A tryptophan set in a helix, just after a glutamate and an aspartate, is the landmark of this site on a DUF2750 domain-containing protein from Vibrio. The binder is a nanobody, and both chains are numbered sequentially, without an antibody scheme.

Target sequence: MSKLTSDIQANLDLFVAETKKNSLVWGLRNEEGWLSCDSTEFENSEVMPFWSAKEDAQAHNVEEWADFEVLEIPLDIFVEDWLLTLSEDGVLVGTNWNAQLEGKEVEPSDLAKMYLD

Starting nanobody: DVQLVESGGGLVQAGGSLRLSCAASGFTFSRYQMYWGRQAPGKGREWVSGIRLTGTTAYYASSVKGRFTISRDNAKNTLYLQMNNLKPEDTALYYCATKRFFLPGSVELFEYWGQGTQVTVSS

Predicted structure:
Amino acid sequence: MSKLTSDIQANLDLFVAETKKNSLVWGLRNEEGWLSCDSTEFENSEVMPFWSAKEDAQAHNVEEWADFEVLEIPLDIFVEDWLLTLSEDGVLVGTNWNAQLEGKEVEPSDLAKMYLD
Amino acid sequence: DVQLVESGGGLVQAGGSLRLSCAASGFTFSRYQMYWGRQAPGKGREWVSGIRLTGTTAYYASSVKGRFTISRDNAKNTLYLQMNNLKPEDTALYYCATKRFFLPGSVELFEYWGQGTQVTVSS
């Protein structure tokens, strides 16, 4: 059962809590690469969305994204390598976007801070 | 532009060792995760090992873990694979590769590939 709601801050909080618990992040990838789209909050910005649960990512591999597959990413690799790469490229992270594609767009460096001990 | 050139392959007896090198140019080497893959005759490409940007964390296929060691020297733009206790089943064309998003166990979506260096292990 999906835990995502219209409360996009709660969905971000859930993203961090569930990825810490399971040590996994879920993304969408096709033959051309990992899914990215235009930011709705920031002009001329790109966002890559990720989810903390497999079923929540699976809700989106339909319609225009039907050629994407859902893949797991180890959390340590995501935080230590992927967020650095996204930050250097100026790409935002979408965290636990709900079925209506509503959700936070987070700076990679800000997201990484949420995992610091 | 981007070039990856492998060297250090050759013929070796089972139980022996080889050290492969991959010289990189045409890109900022230190910003890319690097991989070794191999392709045995008549088989598809197989992921062998990967290494993060700084060289402090490395990953290995189960078939080579404990025998192979990947390393990198970012100052020399060079990737290495130390292969010890070689077995006939390690016989393959070995190539280095890179992709932007590091993910162990995946050979798909590599952005650049070297031409490879042949390793042949005699029984």
């Amino acid at each position: 059962m999906s835990k995502l709601t219209s409360d996009i801050q709660a969905n971000l909080d859930l993203f961090v809590a569930e990825t810490k618990k399971n040590s996994l992040v879920w993304g969408l990838r096709n033959e051309e690469g990992w899914l990215s789209c235009d930011s709705t909050e920031f002009e001329n910005s790109e966002v890559m969305p990720f989810w903390s649960a497999k079923e929540d990512a699976q809700a989106h591999n339909v319609e225009e994204w039907a050629d994407f597959e859902v893949l797991e990413i180890p959390l340590d690799i995501f935080v230590e390598d992927w967020l650095l790469t996204l930050s250097e490229d100026g790409v935002l992270v979408g965290t636990n976007w709900n079925a209506q594609l509503e959700g936070k767009e987070v700076e990679p460096s800000d997201l990484a801070k949420m995992y610091l001990d | 532009d981007v070039q990856l050139v492998e060297s250090g392959g050759g013929l070796v007896q089972a139980g022996g060792s080889l050290r492969l090198s991959c010289a990189a140019s045409g890109f900022t080497f230190s910003r890319y995760q690097m991989y070794w893959g191999r392709q045995a005759p008549g088989k598809g490409r197989e992921w062998v090992s990967g290494i993060r940007l700084t060289g402090t964390t490395a990953y290995y296929a189960s078939s080579v873990k404990g025998r192979f060691t990947i390393s990198r020297d970012n100052a020399k733009n060079t990737l290495y694979l130390q292969m010890n206790n070689l077995k006939p089943e390690d016989t393959a064309l070995y190539y280095c590769a890179t992709k932007r998003f590091f993910l162990p166990g995946s050979v798909e979506l590599f952005e650049y590939w070297g031409q490879g260096t042949q390793v042949t292990v005699s029984s």

All structures and outcomes here are computed predictions, with no experiment to confirm them. Each round edits the running best, initially the starting design, and is compared with it.

Round 1 makes the edit F101Y in CDR3, which is predicted to be deleterious. It adds a hydroxyl to the ring, but neither the start nor the variant is placed reliably on the target, so contacts cannot explain the result.

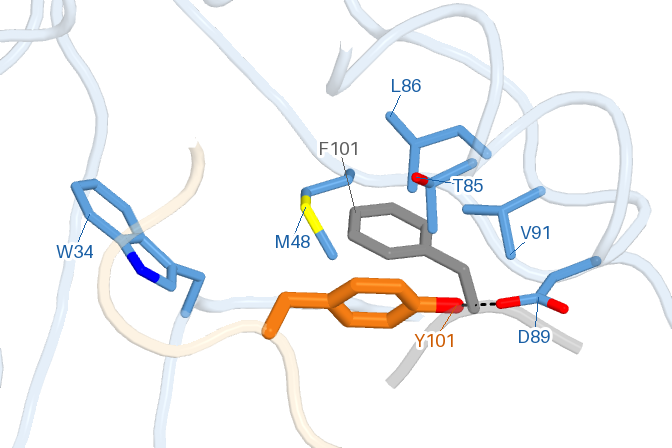
F101Y near target W34, M48 and L86, with the old binder laid onto the new pose, the old side chain gray, the new one orange and target residues blue. Each close-up shows one of several predicted models, with close polar atoms joined by dashes; the text goes by what most predictions agree on, which may be fewer bonds.

Round 2 combines R52I in CDR2 with L109Y in CDR3, and the pair is predicted to stabilize the complex. A defined pose appears, with Y109 against target R29, a strand residue, and I52 grazing the helical target D81. Aromatic rings pack well against arginine, though either edit could be responsible. Both are carried forward.

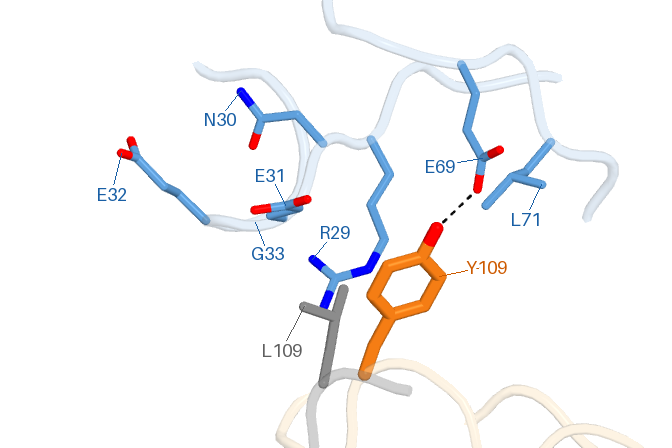
L109Y beside target R29, E69 and L71.

In round 3, the CDR2 edits L53R and T56R are predicted to destabilize the complex. Beforehand, L53 lightly touches target D81, L84 and T85, while T56 has no consistent partner. Afterward the pose is uncertain, so adding positive charge is evidently not enough, even on an acidic surface.

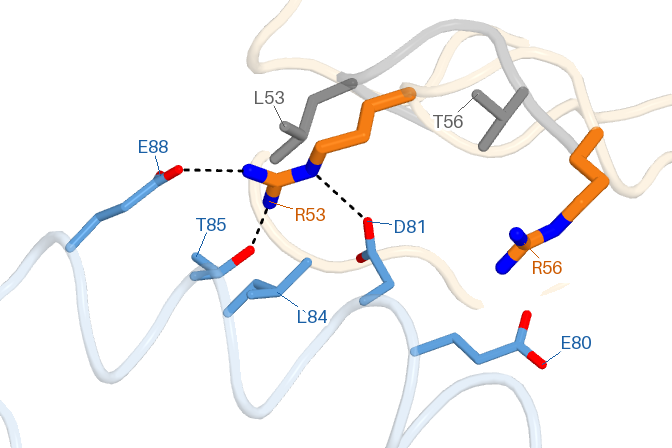
L53R and T56R near target E80, D81, L84 and E88.

Round 4 tries I52P and Y59S, also in CDR2, and the predicted effect is strongly deleterious. In the running best, I52 brushes target D81 and Y59 rests on target I77, but the variant has no dependable placement. Proline may distort the backbone, and serine may be too small to cover the isoleucine.

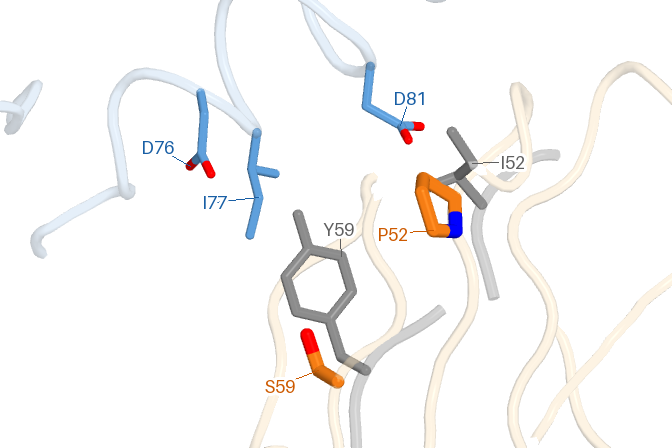
I52P and Y59S with target D76, I77 and D81.

Q33Y in CDR1, the edit of round 5, is predicted to be deleterious. Q33 lies against target D81 and hydrogen bonds to it, whereas the tyrosine variant cannot be positioned with confidence. The larger ring may not fit so close to the helix.

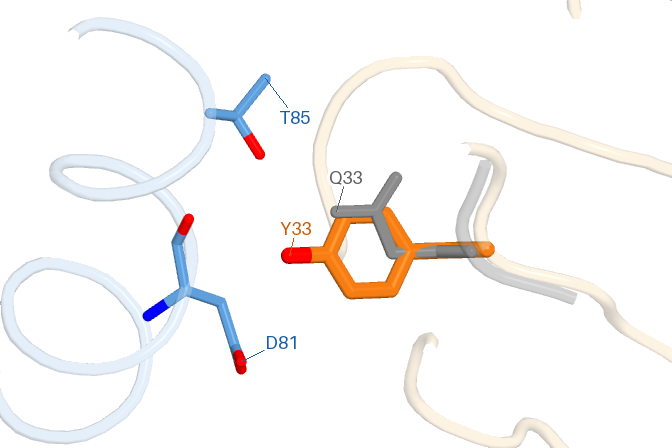
Q33Y beside target D81 and T85.

Round 6 pairs R100L with Y109L in CDR3, and a large destabilization is predicted. R100 normally leans on target T85 and forms a salt bridge with target D89, while Y109 covers target R29. Leucine offers neither a charge nor a ring, and the pose becomes unreliable. The two losses cannot be weighed separately.

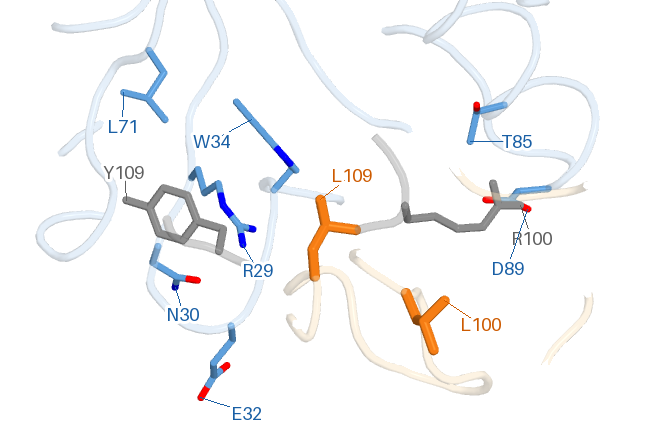
R100L and Y109L, laid onto the earlier pose, near target R29, T85 and D89.

Round 7 brings R31A in CDR1 and F102Y in CDR3, together predicted to be strongly deleterious. R31 only skims target E88, but F102 packs against target I77 and D81 and makes backbone hydrogen bonds to target D81 and W82. No clear pose survives. An extra hydroxyl may be hard to accommodate here, although the lost arginine could also matter.

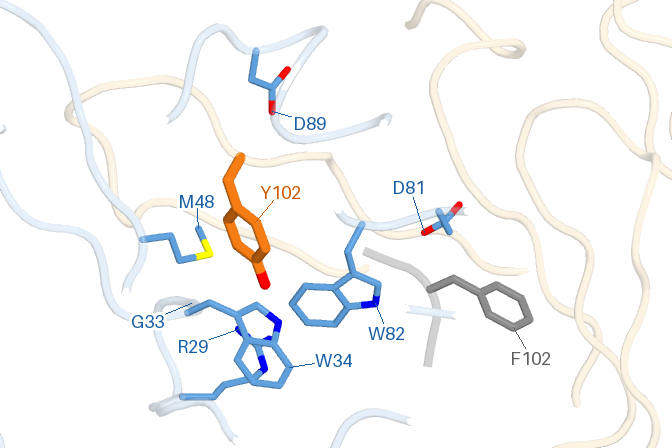
F102Y, laid onto the earlier pose, with target W34, D81 and W82.

In round 8, R100S and P104L in CDR3 are predicted to destabilize the complex greatly. They remove the arginine that pairs with target D89 and the proline that sits on target I77, leaving the placement in doubt. Since proline restricts the backbone, the loop may lose shape as well as charge.

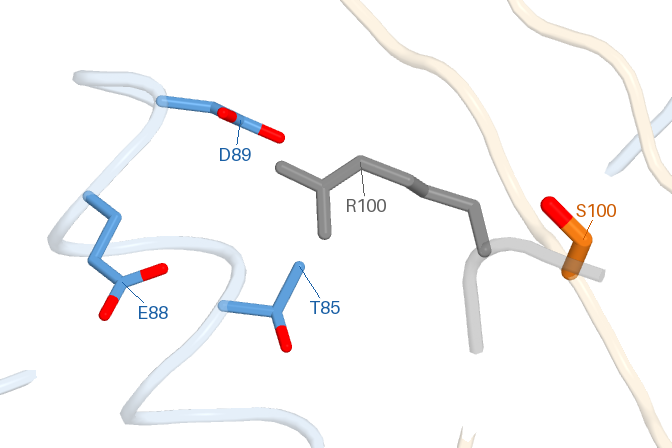
R100S near target T85, E88 and D89.

Round 9 tests L103F in CDR3, which is predicted to be deleterious. L103 nestles against target W34, in a loop, and target I73, in a strand. Phenylalanine is also hydrophobic but yields no trustworthy pose, suggesting that size and shape matter in this space.

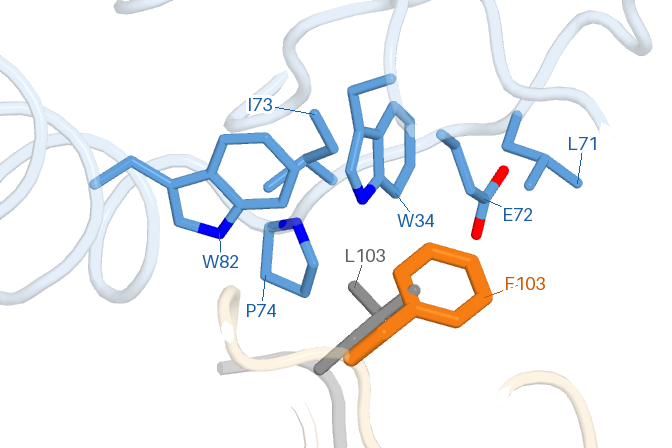
L103F among target W34, I73 and W82.

For round 10, L53Y in CDR2 joins Y109W in CDR3, with a strongly deleterious predicted effect. Bulkier side chains replace both the leucine at the edge of the target helix and the tyrosine on target R29, and the pose is no longer well defined. Crowding at either position is plausible.

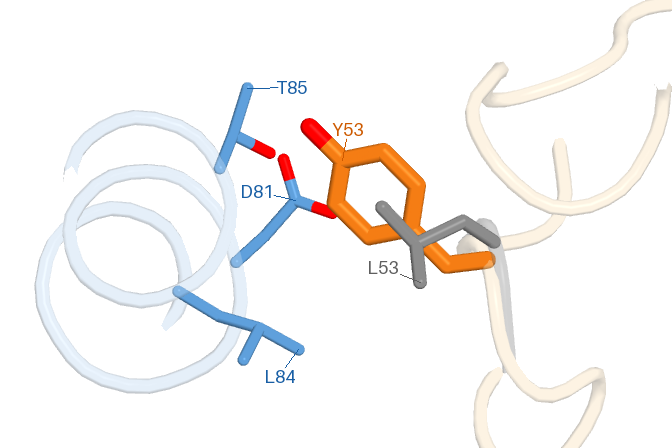
L53Y, laid onto the earlier pose, beside target D81, L84 and T85.

Round 11 applies R100H and P104V, predicted to destabilize the complex severely. Histidine is shorter than arginine and mostly uncharged, making it a poor partner for target D89, and valine lacks the ring that meets target I77. The placement is again uncertain. Every replacement of R100 so far comes with a second edit, so its importance remains an inference.

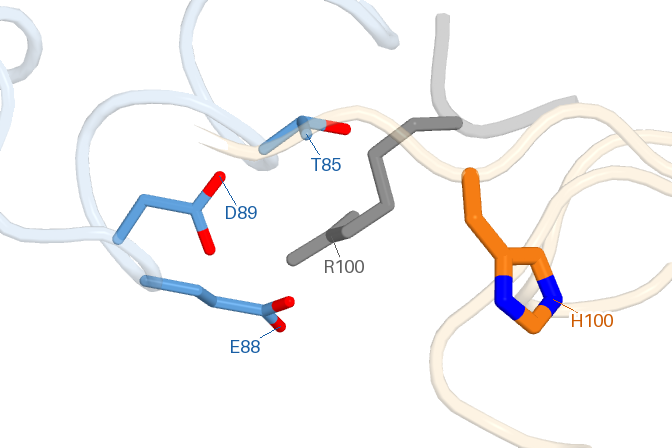
R100H, laid onto the earlier pose, near target T85, E88 and D89.

Round 12 makes the edit Q33A, which is predicted to be strongly beneficial. Alanine gives up the hydrogen bond to target D81 and hardly reaches that residue. Elsewhere, L103 gains packing against target W82, while R100 loses its packing on target T85. Read alongside Q33Y, this suggests that a small side chain lets the loops settle better, and that room is worth more here than a hydrogen bond. A33 joins the running best.

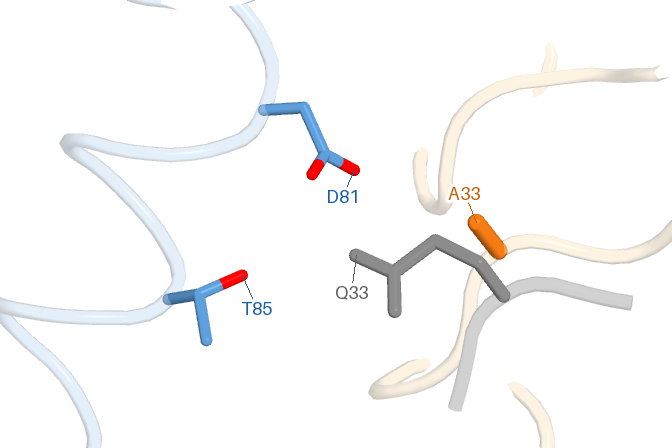
Q33A beside target D81 and T85.

In round 13, F101M is predicted to destabilize the complex substantially. Both side chains touch target W34, M48, W82, T85 and L86, so the list of partners does not explain the difference. A rigid, flat ring probably fills this largely hydrophobic pocket better than a flexible chain. The pocket's character might also account for the result with the more polar tyrosine in round 1.

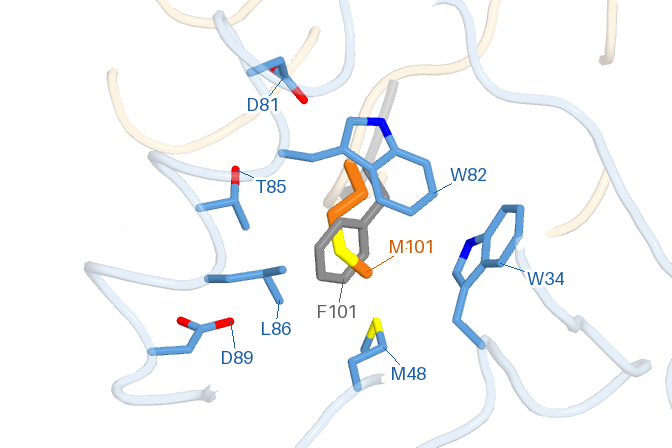
F101M among target W34, M48, W82 and L86.

Round 14 couples L53W with F102Y, and the prediction is strongly deleterious. L53 now packs against target L84, and F102 still lies on target I77 and D81, but the variant has no reliable pose. Both pairs containing F102Y fare badly, which casts suspicion on it without isolating it.

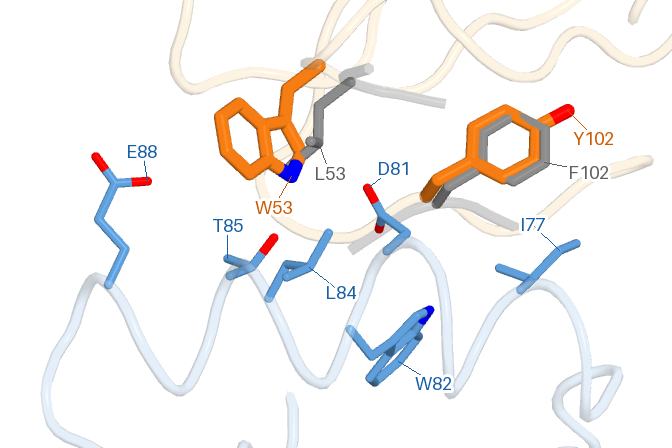
L53W and F102Y with target I77, D81, W82 and L84.

Round 15 takes L53R alone, and it is predicted to be deleterious. R53 keeps the packing on target L84, adds salt bridges to target D81 and E88, and hydrogen bonds to target T85. R100 also regains target T85, while I52 loses its packing on target D81. These mostly favorable contacts do not explain the outcome. Perhaps desolvating and immobilizing the arginine costs more than they return.

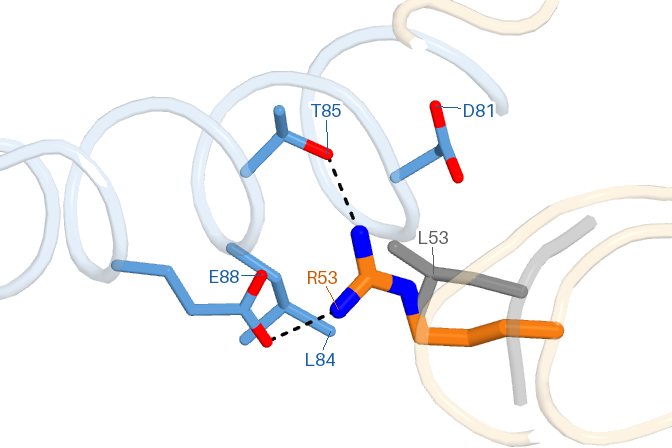
L53R near target D81, L84, T85 and E88.

Round 16 introduces T57K in CDR2 and K99T in CDR3, which are predicted to stabilize the complex greatly. Where T57 hydrogen bonds to target E80, K57 packs along it and forms a salt bridge. Position 99 has no steady target partner before or after, yet Y109 gains a hydrogen bond to target E69 and packing on target L71. The new charge pair may help, as may a shift in CDR3, so neither edit gets sole credit. Both enter the running best.

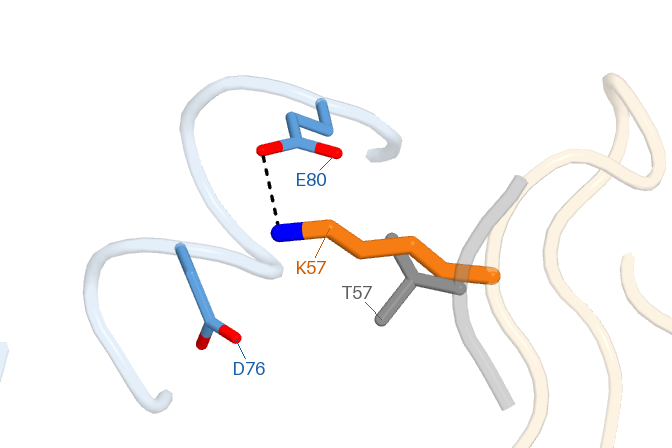
T57K beside target D76 and E80.

F102N, in round 17, is predicted to be strongly deleterious. Asparagine still touches target I77 and D81, hydrogen bonds to the latter and keeps the backbone bond to target W82. However, L53 loses its backbone hydrogen bond to target D81, and L103 its packing on target W82. Binder E108 is no longer close to the like charge of target E69, but that apparently does not compensate. The phenyl ring may help hold its neighbors in place.

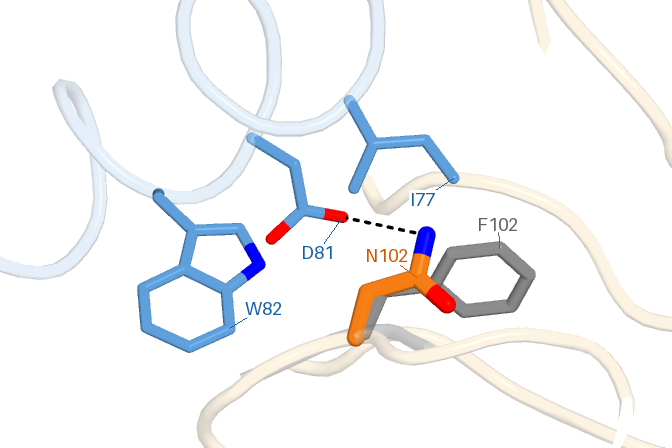
F102N with target I77, D81 and W82.

The best design overall comes from round 16. It carries Q33A, R52I, T57K, K99T and L109Y, has a confidently modelled interface, and is predicted to form a far more stable complex than the start.

Final nanobody: DVQLVESGGGLVQAGGSLRLSCAASGFTFSRYAMYWGRQAPGKGREWVSGIILTGTKAYYASSVKGRFTISRDNAKNTLYLQMNNLKPEDTALYYCATTRFFLPGSVEYFEYWGQGTQVTVSS

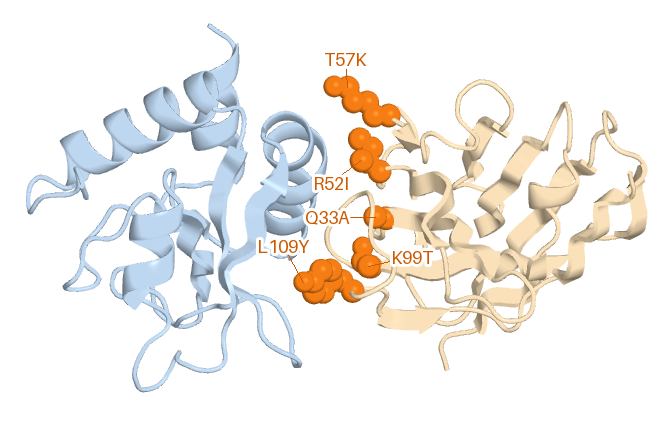
The whole final complex, with the target pale blue, the binder pale orange and the side chains that differ from the start as orange spheres.

Against this target, the predictions favor a hydrophobic CDR3 core. Binder F101 fills the pocket around target W34, M48, W82 and L86, and F102 lies on target I77 and D81. L103 meets target W34, I73 and W82, while P104 and Y59 of CDR2 cover target I77. Single edits give the clearest support to phenylalanine at 101 and 102 and leucine at 103.

Around that core, the favored design pairs positive side chains with particular acids: R31 with target E88, K57 with target E80 and R100 with target D89. It also keeps aliphatic I52 and L53 against the helix, and Y109 against target R29, E69 and L71. Most of these preferences rest on paired edits and are less certain.

The predictions also favor a small residue at binder position 33. They argue against extra bulk at 33 or 103, a flexible or more polar side chain at 101, asparagine at 102 and arginine at 53, even where the replacement keeps its contacts or adds new ones.